The target was a DUF6894 domain-containing protein from Ancylobacter.

Target sequence: MPLYRFRLTGQDQETPVDLPDDDAAWAQVRALCGEILTDVNANLPSGADWQITATDHRGQDVGSIRIVASRRQRPLS

Starting nanobody, numbered sequentially along the chain: QVQLVESGGGLVQPGGSLRLSCAASGSIFSDYFHGWYRQAPGKQRELVAHISRLGMTNYADSVKGRFTISRDNAKNTVYLQMNSLKPEDTAVYYCNENKRSFYGRDDPPDDEDSSWGQGTQVTVSS

The two are predicted to dock like this:
Amino acid sequence: MPLYRFRLTGQDQETPVDLPDDDAAWAQVRALCGEILTDVNANLPSGADWQITATDHRGQDVGSIRIVASRRQRPLS
Amino acid sequence: QVQLVESGGGLVQPGGSLRLSCAASGSIFSDYFHGWYRQAPGKQRELVAHISRLGMTNYADSVKGRFTISRDNAKNTVYLQMNSLKPEDTAVYYCNENKRSFYGRDDPPDDEDSSWGQGTQVTVSS
């Protein structure tokens, strides 16, 4: 099976995974984003701006999803 | 009741290798995030490596390129392959299991969703 690499921006690390094709790699990008988003209590900084990217064995981008989040902060009175 | 049992620690010379195992029971293994932490005498417990339910990995800077975390859902087991061991790797190594993700977290989890093993000693000495 071809090797794909998955990276979360802000981390200087990649996770290698053997997957059958680009469609599987793209499905994994979506799944990884869901994993992060479903844990709304994770210790991520306020105003999160992050991205999951998949690359193939030649280092070419298969695809990415970028998430930009903001939340209203209540003023101190 | 969740139980985590570490094994594979021991005494090894600098440059040597060890493989730690963490066998889990009493939980749906594939639903959990797993990590390895270590604690040297007189120090706080610190992150070594995390692995997500979907296999995304994260390592402490001090172990990148030398250590590899992996999981085997069929065996309910998490592994830590430790290569090129150094004296500063000497510590008790603890396995952790948590329903919440480790994304953006380096501190050891201390909430009720977390389970810890008893620890296994790794000693790297000439």

Every structure and binding outcome described here was computed, not measured.

The first candidate was Y103V, in CDR3, where the binder's Tyr103 lay against the target's Leu8, Glu35 and Ile36 and hydrogen-bonded to Glu35. My read of the prediction was a probable loss in affinity. Valine only grazed the target's Asn43, and was likely too short to reach the surface the ring had covered.

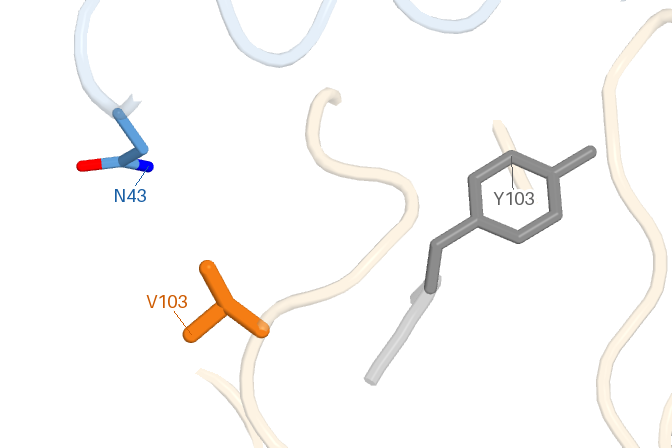
Y103V near the target's Asn43, with the old binder overlaid on the new pose, the old side chain gray, the new one orange and target residues blue. Throughout, dashed lines are the polar contacts of just the one model drawn; a bond that most other predictions lack is treated as absent in the text.

Y103L replaced the same tyrosine with a longer aliphatic residue. Taken on its own, it appeared to disfavor binding in the model. Leucine kept the contact with the target's Ile36 but not with Leu8 or Glu35, suggesting that hydrophobicity alone was not enough.

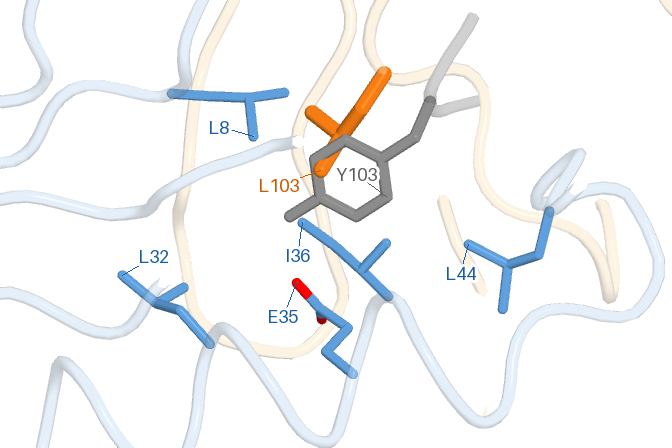
Y103L with the target's Leu8, Glu35 and Ile36.

S52Y/N58H changed two CDR2 residues: Ser52, hydrogen-bonded to the target's Glu35, and Asn58, hydrogen-bonded to its Gln13. Predicted binding was much weaker, and the complex could not be placed reliably. Tyrosine may have crowded the serine's spot, but the replacements were not tested separately.

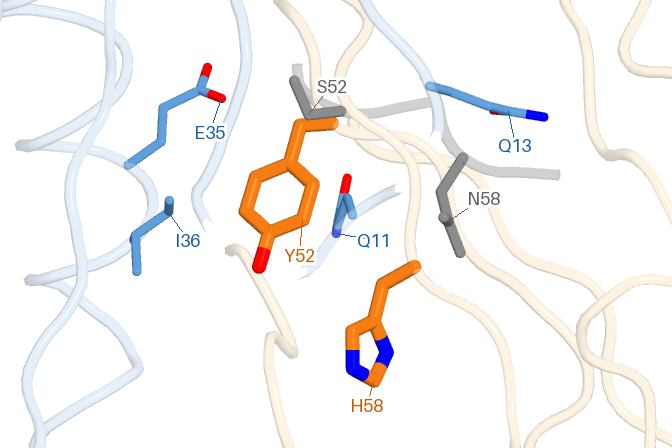
S52Y/N58H with the target's Gln11, Gln13, Glu35 and Ile36.

S101H altered a CDR3 serine that rested on the target's Asp39 and hydrogen-bonded to it through both backbone and side chain. The variant's modelled grip was tighter than before, and it became the current lead. Histidine made no lasting contact itself, but the binder's Tyr103 gained packing on the target's Asp39 and Ala42 and a backbone-to-backbone hydrogen bond with Asn43. The benefit probably came from how the loop settled.

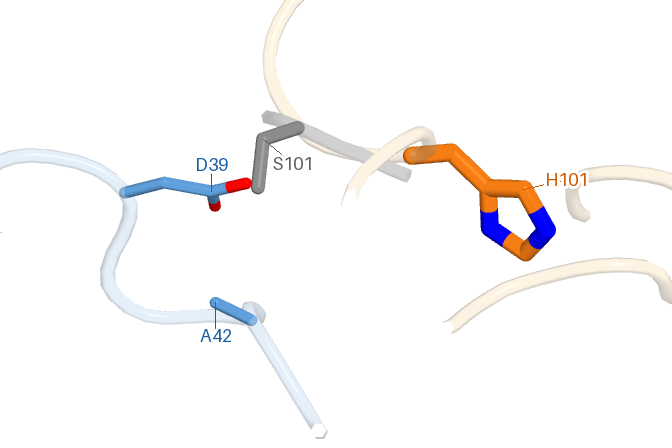
S101H beside the target's Asp39 and Ala42.

N58Y put a ring in place of the CDR2 asparagine bonded to the target's Gln13. I read the prediction as no real difference in affinity, and the current lead stayed. The new tyrosine lay against the target's Gln11 and Gln13, while the binder's Tyr103 lost packing on Glu35, Asp39 and Ala42. These changes may have cancelled out.

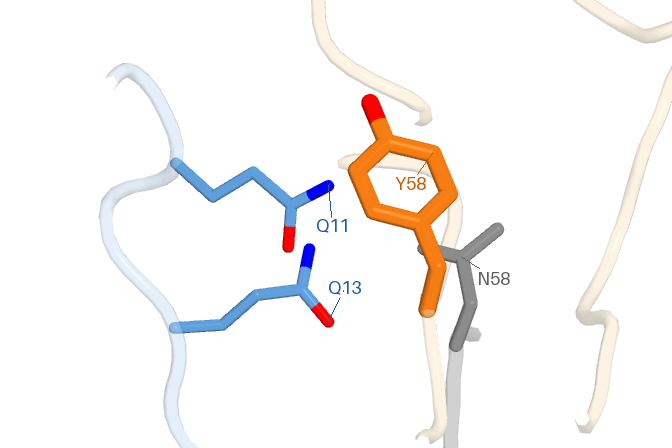
N58Y with the target's Gln11 and Gln13.

G104D added a charge at a CDR3 glycine that only brushed the target's Asn43 and Leu44. By itself, it was predicted to disfavor binding strongly. Aspartate hardly reached the target's Gln11, and the binder's Tyr103 lost its Leu8 contact and Asn43 backbone bond. Glycine permits backbone shapes that other residues resist, and the loop may have needed one.

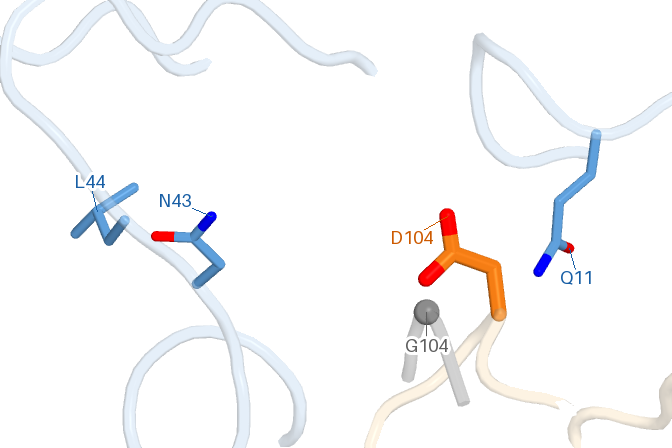
G104D among the target's Gln11, Asn43 and Leu44.

Y103W enlarged the binder ring that now touched the target's Leu8, Glu35, Ile36, Asp39 and Ala42. Computed binding was weaker. Tryptophan kept all of tyrosine's contacts, hydrogen bonds included, and added the target's Leu32, so the contacts did not explain the loss.

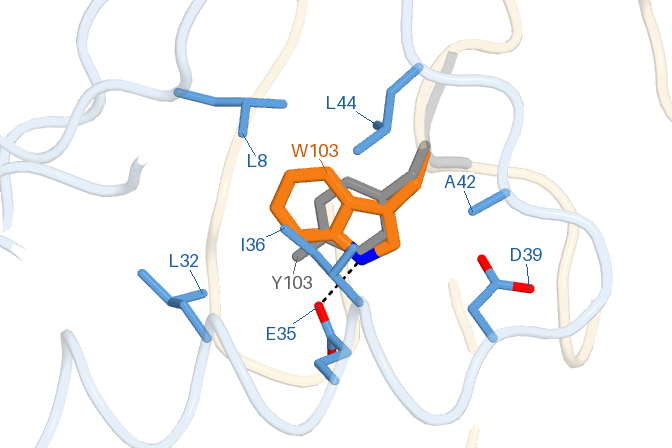
Y103W with the target's Leu8, Leu32, Glu35, Ile36, Asp39 and Ala42.

G104E placed a longer acid at the binder's glycine near the target's Asn43 and Leu44. The predicted grip was looser than the current lead's. The pose shifted, leaving glutamate only skimming Asn43. The binder's Arg53 gained a salt bridge with the target's Asp39, but its Arg100 lost packing on Asn41, and its Tyr103 on Glu35 and Asp39. Again, a side chain here seemed to unsettle the neighbors.

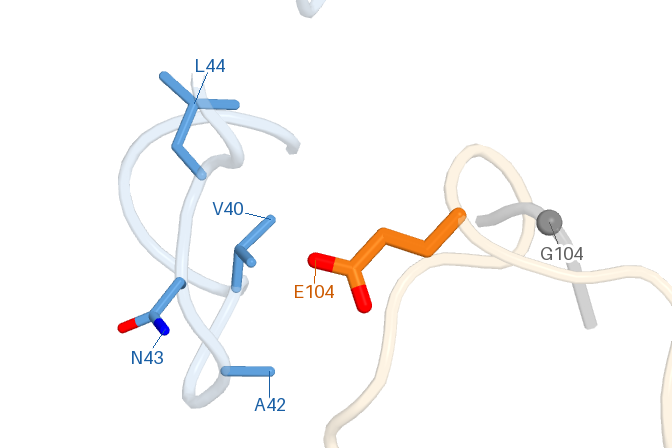
G104E near the target's Val40, Ala42, Asn43 and Leu44.

R53K changed a CDR2 arginine that met the target's Glu35 through packing, a backbone hydrogen bond and a salt bridge. My read of the model was a probable gain in affinity, and this became the current lead, with S101H retained. Lysine kept the packing and backbone bond but not the salt bridge. That bridge was evidently dispensable, though the contacts left the gain unexplained.

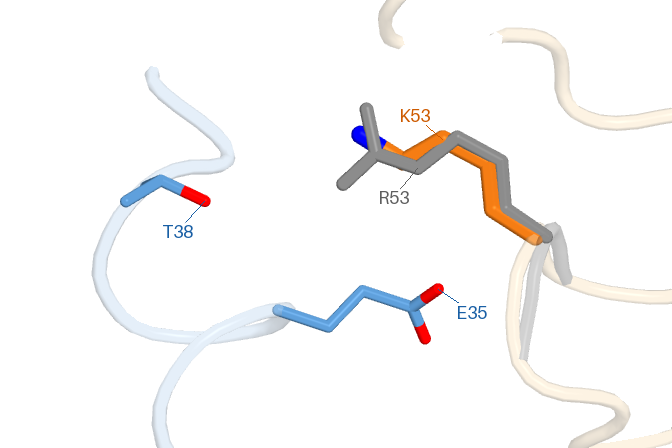
R53K beside the target's Glu35 and Thr38.

Y59K replaced a CDR2 tyrosine whose backbone hydrogen-bonded to the target's Gln13. On its own, it appeared heavily unfavorable for predicted binding. Lysine lost the bond and scarcely met Gln13, although the binder's Met56 and Arg105 gained contacts with the target's Phe6 and Asn41, respectively. The ring may have been holding the backbone in position.

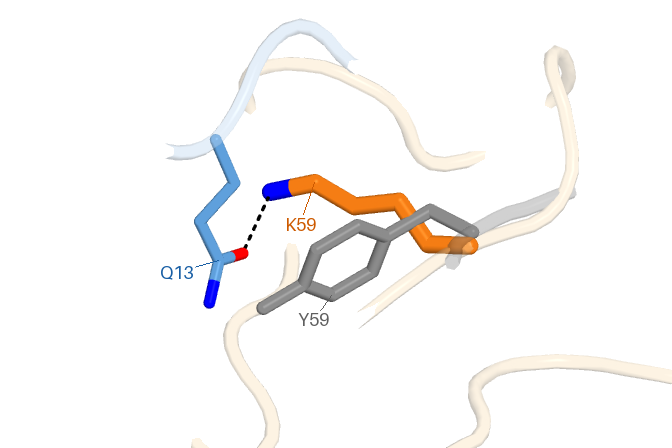
Y59K near the target's Gln13, with the old binder overlaid on the new pose.

Y103H put a smaller, more polar ring in place of the binder's tyrosine spanning the target's Leu8, Glu35 and Ile36. Binding was predicted to be far weaker, and no dependable pose emerged. Histidine may have lacked tyrosine's particular fit to this partly hydrophobic surface.

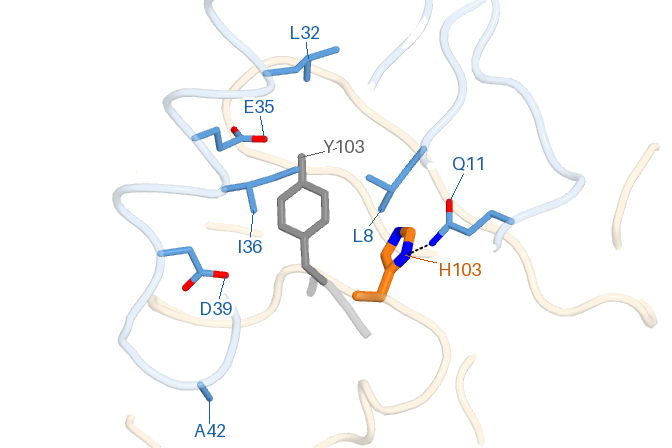
Y103H with the target's Leu8, Leu32, Glu35, Ile36 and Asp39.

Y103G removed that side chain altogether, along with its means of packing and bonding to the target's Glu35. The computed grip was much looser, again without a trustworthy pose. With smaller and larger replacements all faring worse, the site seemed to need tyrosine's specific shape and polarity.

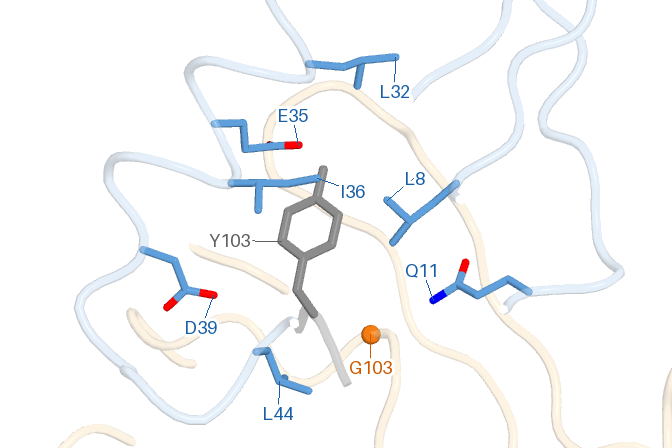
Y103G with the target's Leu8, Glu35, Ile36 and Asp39.

N58F/D113Y changed the CDR2 asparagine bonded to the target's Gln13 and a CDR3 aspartate with no stable target contact. I read the prediction as a probable gain in affinity, and both replacements joined the current lead. Phe58 rested on the target's Gln11, while Tyr113 still made no lasting contact. The binder's Arg100 gained packing on the target's Val40, and the backbones of its Phe102 and Tyr103 bonded to Asp39. Better seating of CDR3 may have helped, but neither replacement could be credited alone, especially as a ring at position 58 had earlier been neutral.

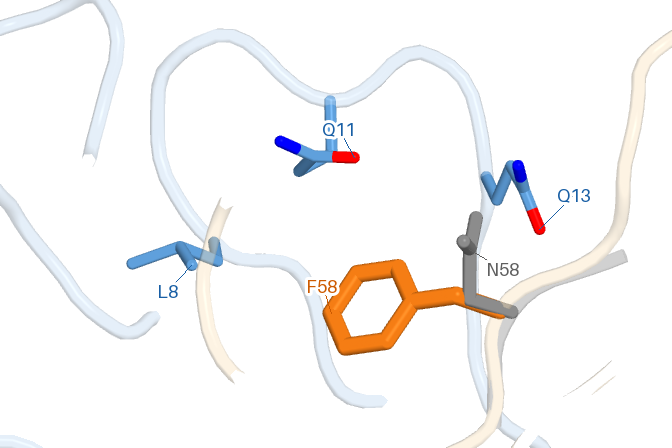
N58F with the target's Leu8, Gln11 and Gln13.

T57A trimmed a CDR2 threonine that hydrogen-bonded to the target's Thr15 through both backbone and side chain. Alone, it appeared to disfavor modelled binding sharply. Alanine kept only the backbone bond. The binder's Met56 gained the target's Leu8, but its Tyr59 lost the Gln13 bond, and its Lys53 and Arg100 lost packing on Glu35 and Val40, respectively. The hydroxyl probably helped align CDR2 with the target's strand.

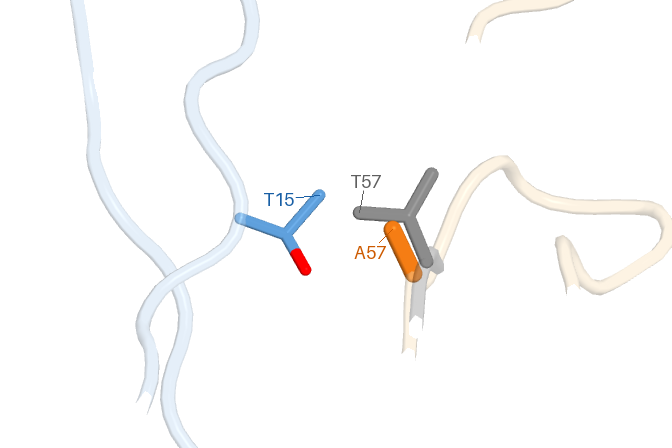
T57A opposite the target's Thr15.

I28D/G104F changed a CDR1 isoleucine with no persistent target contact and the CDR3 glycine near the target's Asn43 and Leu44. Expected binding was weaker. Asp28 likewise made no lasting contact, while Phe104 reached the target's Leu8 and Trp50. Despite this and other new packing, the backbones of the binder's Phe102 and Tyr103 lost their bonds to Asp39. That fitted a need for glycine, though I28D may have contributed.

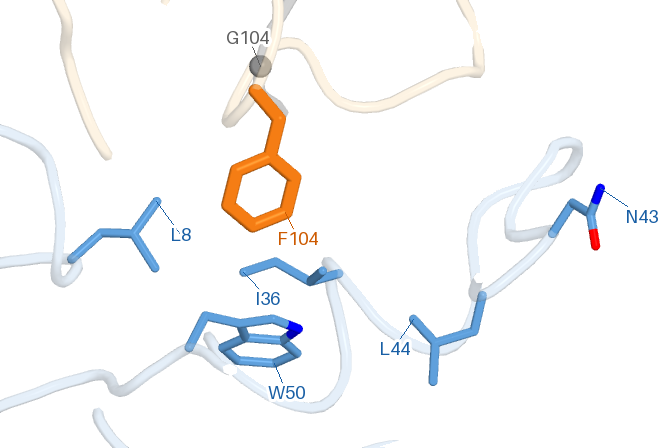
G104F with the target's Leu8, Ile36, Asn43, Leu44 and Trp50.

L54T/G55A altered adjacent CDR2 residues. Leu54 sat against the target's Ala31, Leu32 and Glu35 and made backbone hydrogen bonds to Gln28 and Glu35, while Gly55 grazed Thr15. The predicted grip was far looser, and the pose was uncertain. Lost hydrophobic cover on the helix, a strained turn, or both could have been responsible.

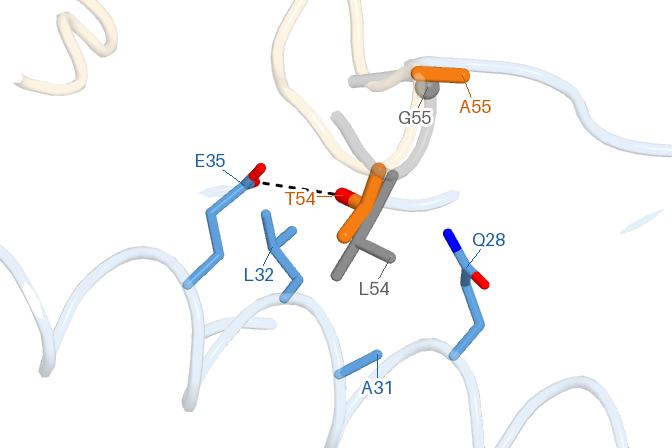
L54T/G55A with the target's Gln28, Ala31, Leu32 and Glu35.

F33I/G104Y replaced a CDR1 phenylalanine resting on the target's Glu35 and the CDR3 glycine by the target's Asn43 and Leu44. My read of the prediction was a large loss in affinity, with no reliable pose. This matched the other replacements of Gly104, so the cost of F33I itself remained unknown.

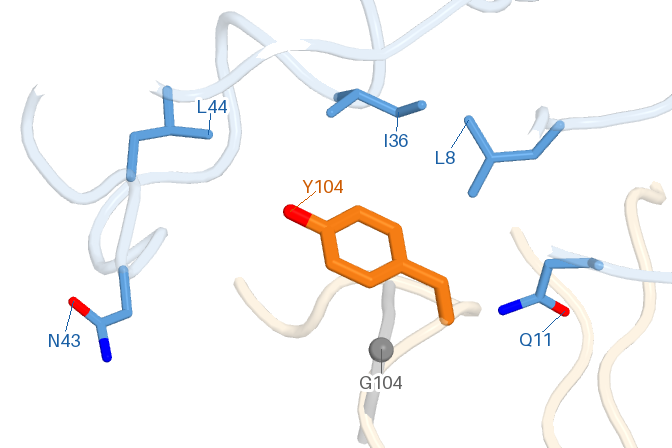
G104Y with the target's Leu8, Gln11, Ile36, Asn43 and Leu44.

The best design overall carried R53K/N58F/S101H/D113Y. It was predicted to bind far better than the start, with moderate confidence in its modelled interface.

Final sequence: QVQLVESGGGLVQPGGSLRLSCAASGSIFSDYFHGWYRQAPGKQRELVAHISKLGMTFYADSVKGRFTISRDNAKNTVYLQMNSLKPEDTAVYYCNENKRHFYGRDDPPDDEYSSWGQGTQVTVSS

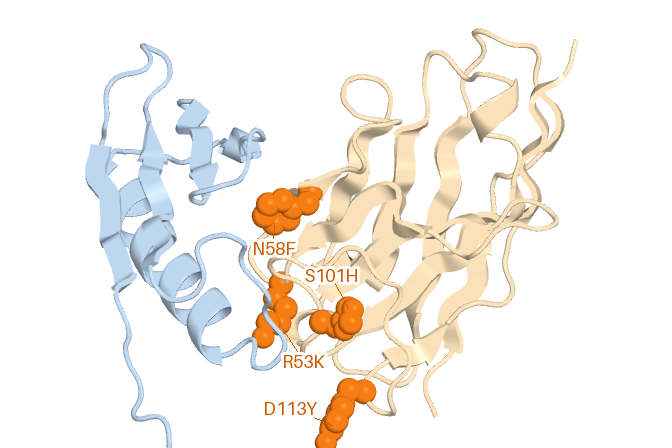
The whole final complex, with the target pale blue, the binder pale orange and side chains that differ from the start as orange spheres.

The predictions favored a binder that surrounded the target's helical Glu35 with Phe33, Ser52, Lys53, Leu54 and Tyr103. Tyrosine at 103, which also covered the target's Leu8 and Ile36, beat every alternative tried, and lysine beat arginine at 53. The aromatic Phe33, small polar Ser52, hydrophobic Leu54 and flexible Gly55 seemed worth keeping, though each was changed only in a pair.

Along the target's Gln11 to Thr15, the models favored the binder's hydroxyl-bearing Thr57 and aromatic Tyr59, and accepted phenylalanine or tyrosine at 58. At the target's Asp39 to Asn43 loop, they favored backbone hydrogen bonds from CDR3, with histidine at 101 and glycine at 104. They argued against resizing Tyr103, adding an acid or a ring at 104, removing the Thr57 hydroxyl or putting lysine at 59. Extra contacts alone did not ensure better predicted binding, particularly when they displaced those of neighboring residues.